A phenylalanine set among aliphatic side chains and a ring of glutamines marks the mostly helical site considered here on CN497_20185, a UPF0342 protein from Bacillaceae. The binder is a 124-residue nanobody, numbered sequentially rather than by an antibody scheme. All structures and binding changes described are computational predictions, not experimental observations.

Target sequence: MDVNLYNMTHDFERVLRRSNEFKSLKNIYREVNADPETKKLFNKFHNLQIELQNKQMTGQKIMRDEIEEVQKIGEVVQKNEIIVRLTEAEQRMNILIMELSKIITKPLQELYGKFEER

Starting nanobody: EVQLLESGGGEVQPGGSLRLSCAASGFLFLLYSMSWYRQAPGKQREWVSYIQPFGPPSYAESVKGRFTISRDNAKNTLYLQMSSLRAEDTAVYYCAKDKNPLTLSAAEANLDVWGQGTLVTVKP

Here is the predicted structure of the unmutated complex.
Amino acid sequence: MDVNLYNMTHDFERVLRRSNEFKSLKNIYREVNADPETKKLFNKFHNLQIELQNKQMTGQKIMRDEIEEVQKIGEVVQKNEIIVRLTEAEQRMNILIMELSKIITKPLQELYGKFEER
Amino acid sequence: EVQLLESGGGEVQPGGSLRLSCAASGFLFLLYSMSWYRQAPGKQREWVSYIQPFGPPSYAESVKGRFTISRDNAKNTLYLQMSSLRAEDTAVYYCAKDKNPLTLSAAEANLDVWGQGTLVTVKP
């Protein structure tokens, strides 16, 4: 039986959009955007993530005042109920994607594993 | 060099308690999310718990209410307090480091450094 991977990928996209994990994430993002103070806090924390990830990639040192800034913002973020629910929803989505990725890549892992393990 | 070293495993009776430690070195520990995974003989490695630098901890349903993840950023140490232990908790327990600072994810694909593991055995 021939299976068109392109058609199956479109079916996967449709099912993912209707999943509880995606709906929950979408609704919580709406809540973040609807609250100006939460939106500002989320954007500030997100910009810090990008900045630190970029410094890690380019080998730049993270200075003490930057670490103190991250700690201050982090304490506020972890007390914001909407952002806490967002991180929980993102974790559930990421776990789902990771599990699906393991299934999709399993044939290649089996093929290459036979080469390296033996 | 980034290193993770688990300790605190051992034998325990059902209903007993253990505290696992993971000593971290070679990176700015306080900036990274940390995870506990476990692998029983003949089974796939499974997620147990996750703690972000500043977010709430998360737990697999099978351990919720019995296990507590925590971190001590001054000592660069991750902990897993296990209580009400059951036979099905028998496994090698691993700590793992997220690849990027301040991530919101504990997905296995994003974990770049793993410890060697510590064995927990629950015997009647």

That phenylalanine, target F45, meets L102 of the nanobody's CDR3, a loop that also reaches target Q53, N94 and M98. CDR1 lies against target Q56, I62 and I67, while F54 of CDR2 covers the helix from target V70 to Q78. Framework residue W47 rests on target Q91 and I95. Each trial makes one mutation in the running best, initially the starting nanobody, and is judged against it.

Trial 1 changes A to N at position 107 in CDR3, where the alanine only grazes target N94. In the model, the mutation likely favors complex formation, and it enters the running best. The asparagine packs against N94, and nearby binder S105 gains contact with target Q91. A longer, polar side chain plausibly suits this amide-rich surface better than a methyl group does.

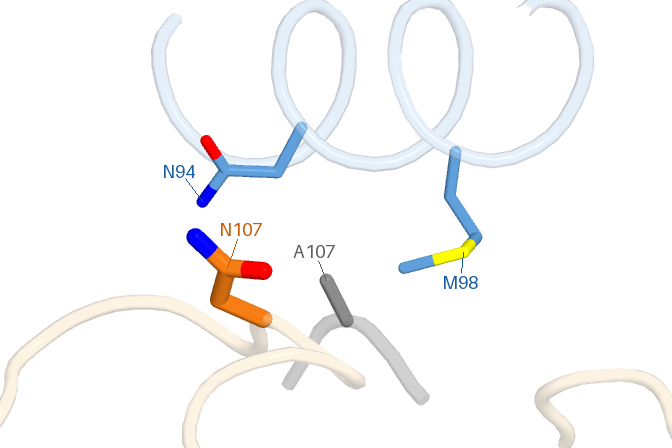
A to N at position 107, with the old side chain in gray, the new one in orange and target N94 and M98 in blue. Throughout, dashed lines are the polar contacts of just the one model drawn; only those that persist from model to model count as bonds in the text.

Trial 2 changes L to I at position 102. The leucine sits among target F45, L48, Q49, L52 and V70, and its backbone hydrogen-bonds to Q49. For predicted binding, the mutation is severely detrimental, and leucine stays. The variant cannot be placed reliably on the target, so its contacts are unknown. Because the two residues are isomers, shape is the likely cause: isoleucine branches next to the backbone and may not fit the same hollow.

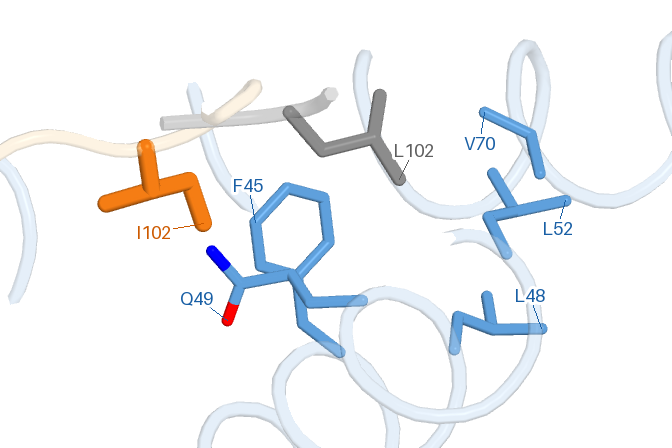
L to I at position 102, with the variant laid onto the earlier pose beside target F45, L48, Q49, L52 and V70.

Trial 3 changes S to R at position 105 in CDR3, where serine lies against target E90 and Q91 and hydrogen-bonds to N94. Per the model, this probably impairs recognition of the target, and it is set aside. Arginine forms a salt bridge with E90 and still touches N94, but the hydrogen bond and the Q91 contact are gone. The charge pair apparently cannot make up for the close fit of a small polar residue.

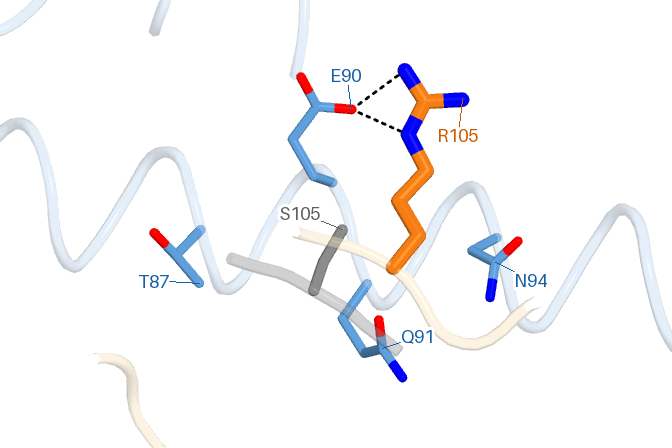
S to R at position 105, with target T87, E90, Q91 and N94.

Trial 4 changes A to S at position 106, a CDR3 residue that hydrogen-bonds to target Q91 and N94 through its backbone. Once serine is in the sequence, affinity is expected to be about the same, and the running best keeps alanine. Both bonds persist, and the added hydroxyl finds no partner on the target, which suggests that the main chain does the work here.

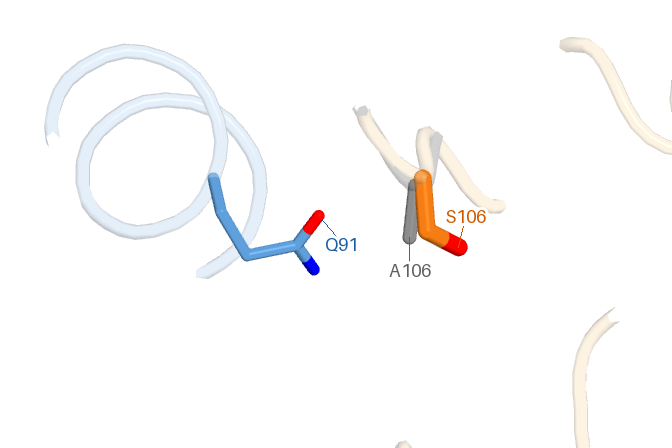
A to S at position 106, with target Q91.

Trial 5 changes L to S at position 104, where the CDR3 leucine rests on target F45 and T87. The predicted consequence is weakened binding, so leucine is retained. The nanobody shifts, the serine touches target N94 instead, and framework residues Q44, R45 and W47 lose contacts with target K102 and Q91. Serine is probably too short and polar to cover the phenylalanine ring.

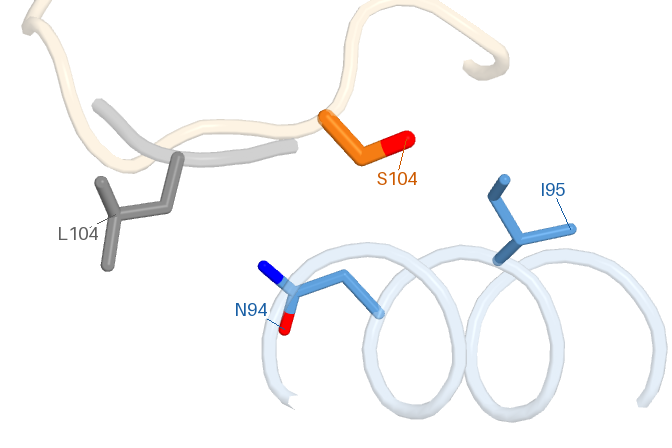
L to S at position 104, with the old binder laid onto the new pose near target N94 and I95.

Trial 6 changes L to Q at position 102, replacing the leucine that nestles against target F45, L48, Q49, L52 and V70. By the computation, this likely disfavors complex formation, and the running best stands. In an altered pose, glutamine hydrogen-bonds to target H46 and Q49 but gives up the nonpolar packing. Taken with the isoleucine result, this suggests that the hollow needs both the hydrophobicity and the shape of leucine.

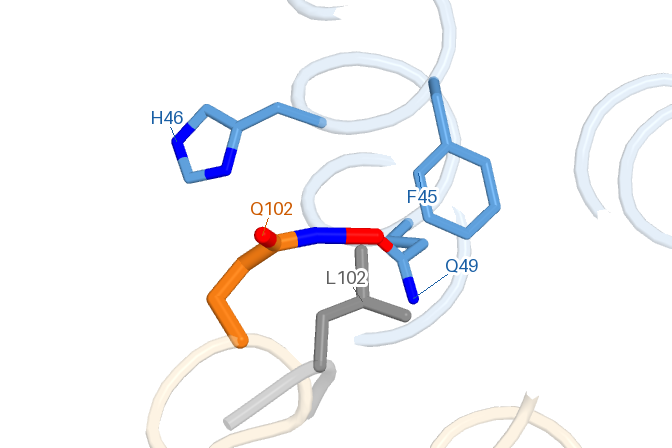
L to Q at position 102, with the old binder laid onto the new pose near target F45, H46 and Q49.

Trial 7 changes S to G at position 105, removing the side chain from a residue that contacts target E90, Q91 and N94. For binding to the target, the mutation is predicted to be detrimental, and it is not kept. Glycine makes no lasting contact, and the nanobody moves on the site. Smallness alone thus seems insufficient: the hydroxyl probably helps anchor the loop, and glycine may also loosen it.

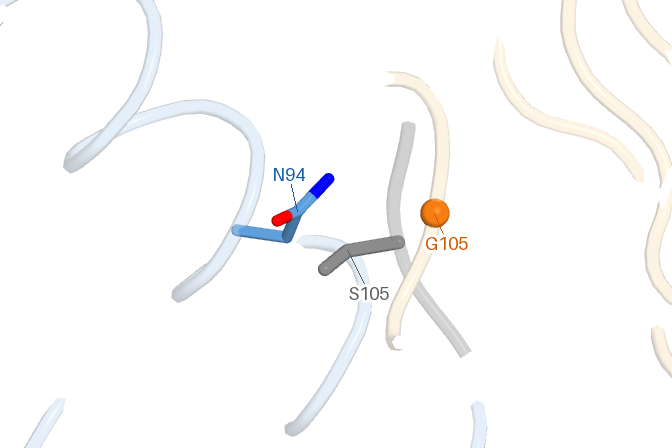
S to G at position 105, with the old binder laid onto the new pose near target N94.

Trial 8 changes P to V at position 101 in CDR3, where proline leans on target L52 and Q53. Per the model, this probably enhances recognition, and valine joins N107 in the running best. It keeps both contacts, adds one with target Q49, and forms backbone hydrogen bonds to Q49 and Q53. Neighboring binder L102 loses its own bond to Q49 and its contact with L52. Unlike proline, valine has a backbone NH to donate, which may help the loop engage these glutamines while its side chain remains nonpolar.

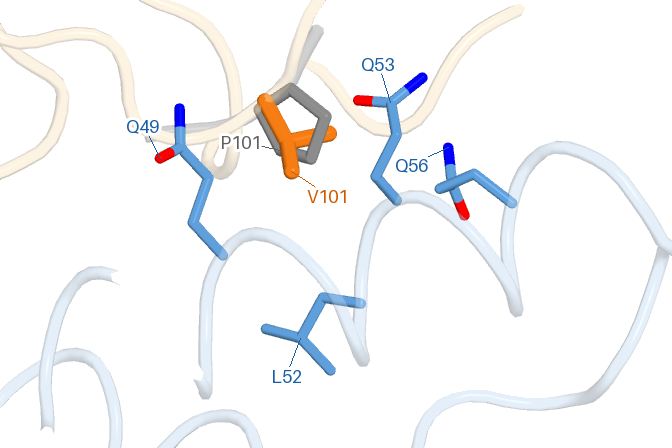
P to V at position 101, with target Q49, L52, Q53 and Q56.

Trial 9 changes L to F at position 104, whose leucine now touches target F45, V77 and T87. With phenylalanine in the sequence, computed affinity is lower, and leucine remains. The ring keeps F45 and T87 and reaches target F42 and E90, but no longer meets V77. Since serine also fares worse, this patch appears to prefer a medium-sized aliphatic group to either a small polar one or a broad ring.

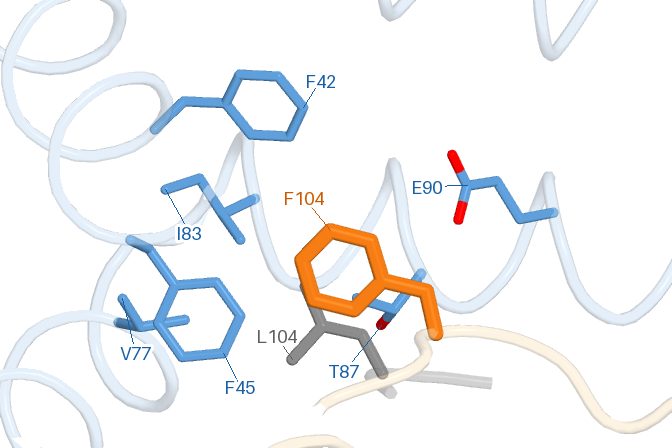
L to F at position 104, with target F42, F45, V77, I83, T87 and E90.

Trial 10 changes A to G at position 106, where the main chain bonds to target Q91 and N94. The modelled consequence is essentially preserved binding, and the running best is unchanged. Glycine makes the same two hydrogen bonds, so the alanine methyl group seems to contribute little.

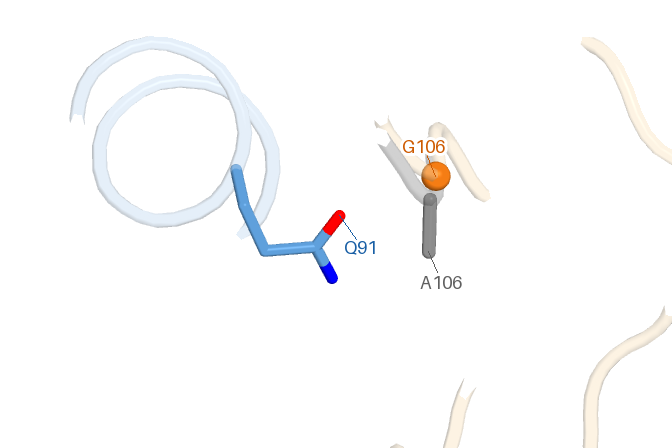
A to G at position 106, with target Q91.

Trial 11 changes A to R at position 106, placing a long, charged side chain on the backbone held by target Q91 and N94. In the prediction, this likely leaves complex formation unaffected, and alanine again stays. Arginine preserves the backbone bonds and lies across target Q91 and I95, while binder W47 loses contact with both. One set of contacts may simply substitute for the other.

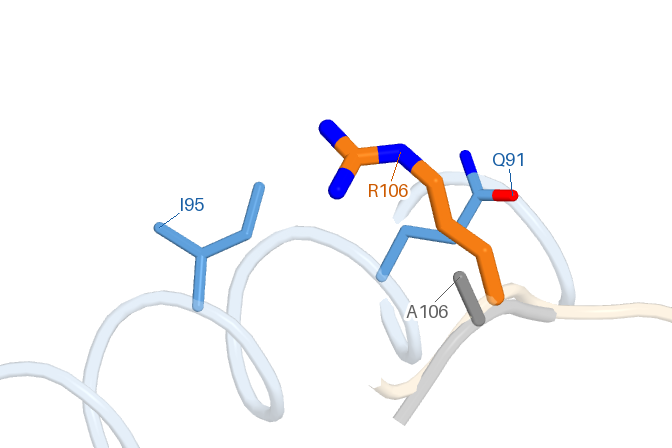
A to R at position 106, with target Q91 and I95.

Trial 12 changes N to P at position 107, where asparagine packs against target N94. For modelled binding, the mutation is detrimental, and it is dropped. Proline only brushes N94, and binder S105 loses a hydrogen bond that it makes to target E90 in the running best, although contacts appear elsewhere. The ring probably lacks the reach and polarity of asparagine and may also constrain the loop.

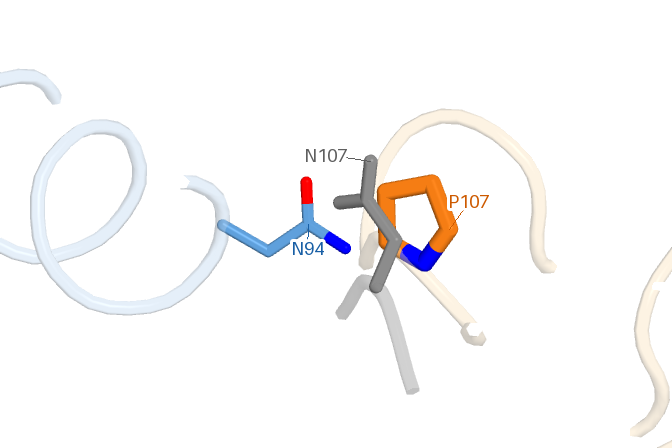
N to P at position 107, with target N94.

Trial 13 changes S to H at position 105. Here the serine hydrogen-bonds to target E90 and N94 and packs against E90 and Q91. Per the model, histidine probably impairs recognition, so serine is kept. Histidine makes all the same contacts, which therefore do not explain the result. Binder V101 and L104 lose packing with target Q49 and V77, respectively, hinting that the larger ring disturbs the seating of the loop.

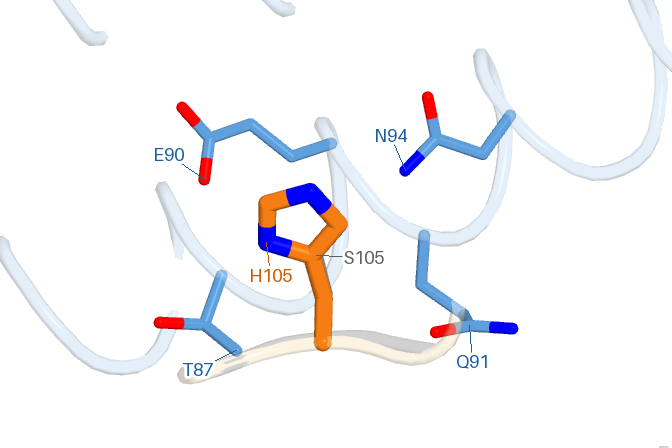
S to H at position 105, with target T87, E90, Q91 and N94.

Trial 14 changes A to V at position 109, a CDR3 residue in marginal contact with target M98. Once valine is present, affinity is expected to be lower, and the mutation is not carried forward. Valine has no stable target contact, the pose changes, and framework contacts with target Q91 and K102 disappear. The cause is unclear, though a branched side chain might alter how the loop folds.

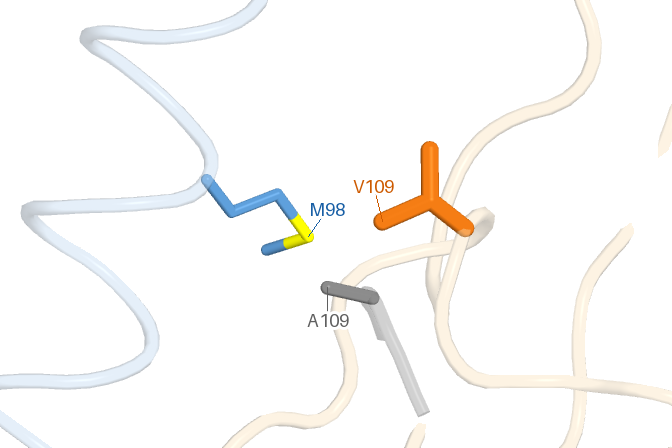
A to V at position 109, with target M98.

Trial 15 changes L to D at position 28 in CDR1, where leucine touches I62 in a target loop. The computed consequence is roughly preserved binding, and the running best keeps leucine. The nanobody resettles with aspartate against target I67, and binder L31 takes up contact with I62 and I67, perhaps compensating. Framework contacts with target Q91 and K102 are lost here too, so their loss alone is unlikely to explain the poorer outcomes of other trials.

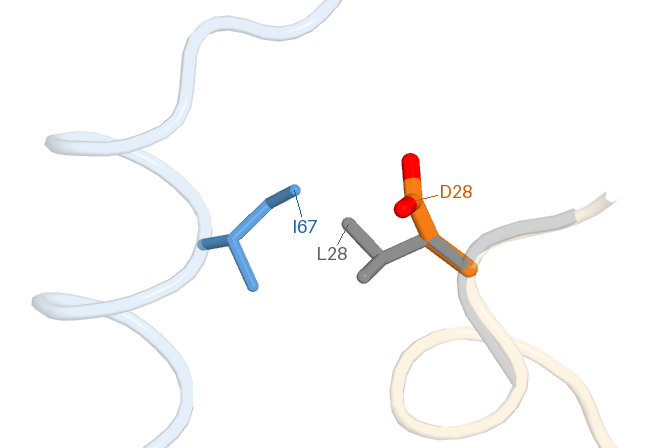
L to D at position 28, with the old binder laid onto the new pose near target I67.

Trial 16 changes N to T at position 107, exchanging the amide beside target N94 for a shorter, branched alcohol. According to the model, this likely disfavors complex formation, and asparagine is retained. Threonine scarcely reaches N94, while binder L104 and E108 lose their packing with target V77 and M98, respectively. Alanine, proline and threonine all make only slight contact with N94, suggesting that reach matters and polarity alone is not enough.

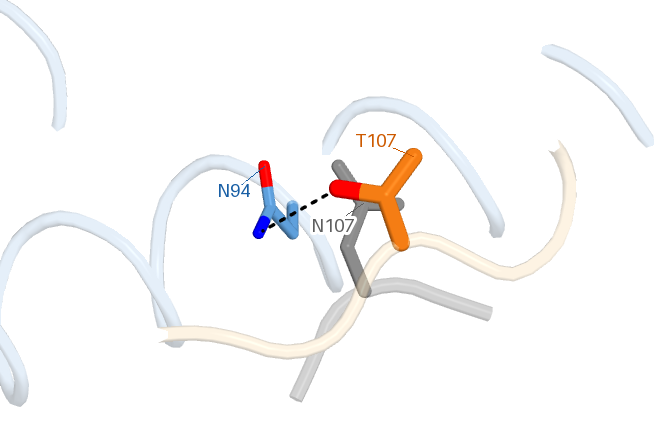
N to T at position 107, with target N94.

Trial 17 changes P to R at position 56 in CDR2, where proline rests against target Q78. For binding to the target, the mutation is predicted to be beneficial, and it enters the running best. Arginine packs along Q78 and target V84, hydrogen-bonds to Q78 through its own backbone, and also bonds to the backbone of Q78. Binder F54 trades contact with target Q71 for F45, and binder L102 regains its backbone bond to target Q49. No salt bridge appears at the arginine, so hydrogen bonding and packing are the likelier sources of the gain.

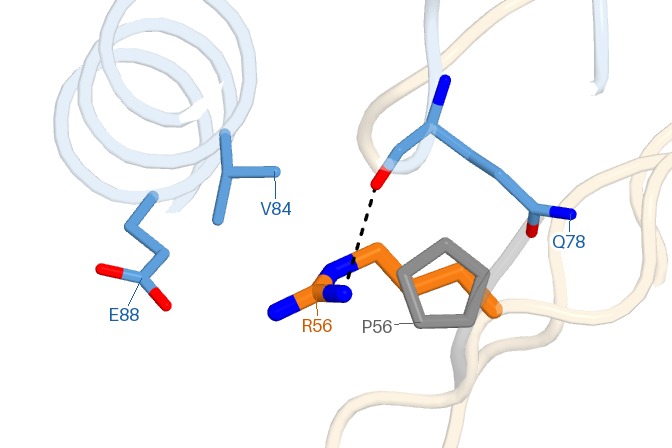
P to R at position 56, with target Q78, V84 and E88.

The best design overall combines P to R at position 56, P to V at position 101 and A to N at position 107. Its predicted binding is far better than that of the starting nanobody, and its interface is modelled with confidence.

Final nanobody: EVQLLESGGGEVQPGGSLRLSCAASGFLFLLYSMSWYRQAPGKQREWVSYIQPFGRPSYAESVKGRFTISRDNAKNTLYLQMSSLRAEDTAVYYCAKDKNVLTLSANEANLDVWGQGTLVTVKP

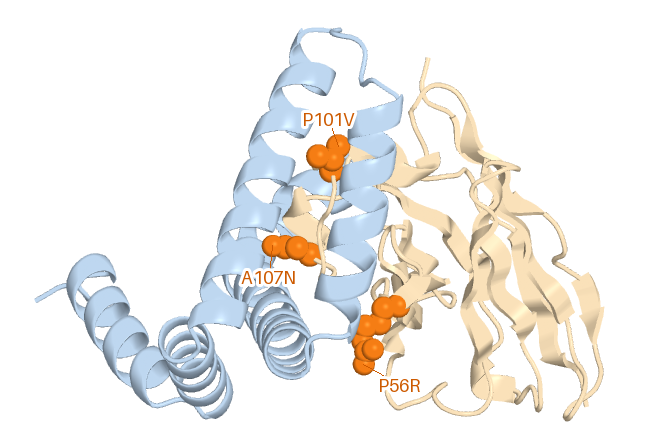
The whole final complex, with the target in pale blue, the binder in pale orange and the side chains that differ from the start as orange spheres.

The predictions favor a binder that covers target F45 and its neighbors with closely fitting nonpolar groups: leucines at positions 102 and 104, accompanied by F54 of CDR2. Around this core, they favor hydrogen bonds to the target's amides. Valine at binder position 101 and arginine at 56 both outperform proline and add backbone bonds, the first to target Q49 and Q53, the second to Q78. On the helix bearing target E90, Q91 and N94, the preferred residues are a small hydroxyl-bearing serine at binder position 105 and an asparagine at 107 that reaches N94. Binder position 106 bonds through its backbone and accepts glycine, serine or arginine, while position 28 tolerates aspartate.

The predictions argue most strongly against isoleucine at binder position 102. They also disfavor polar replacements for either core leucine, phenylalanine at 104, a bulky residue or glycine at 105, a short or cyclic side chain at 107, and valine at 109. Where the fit is close, they favor matching the target's shape over adding a salt bridge or a larger side chain.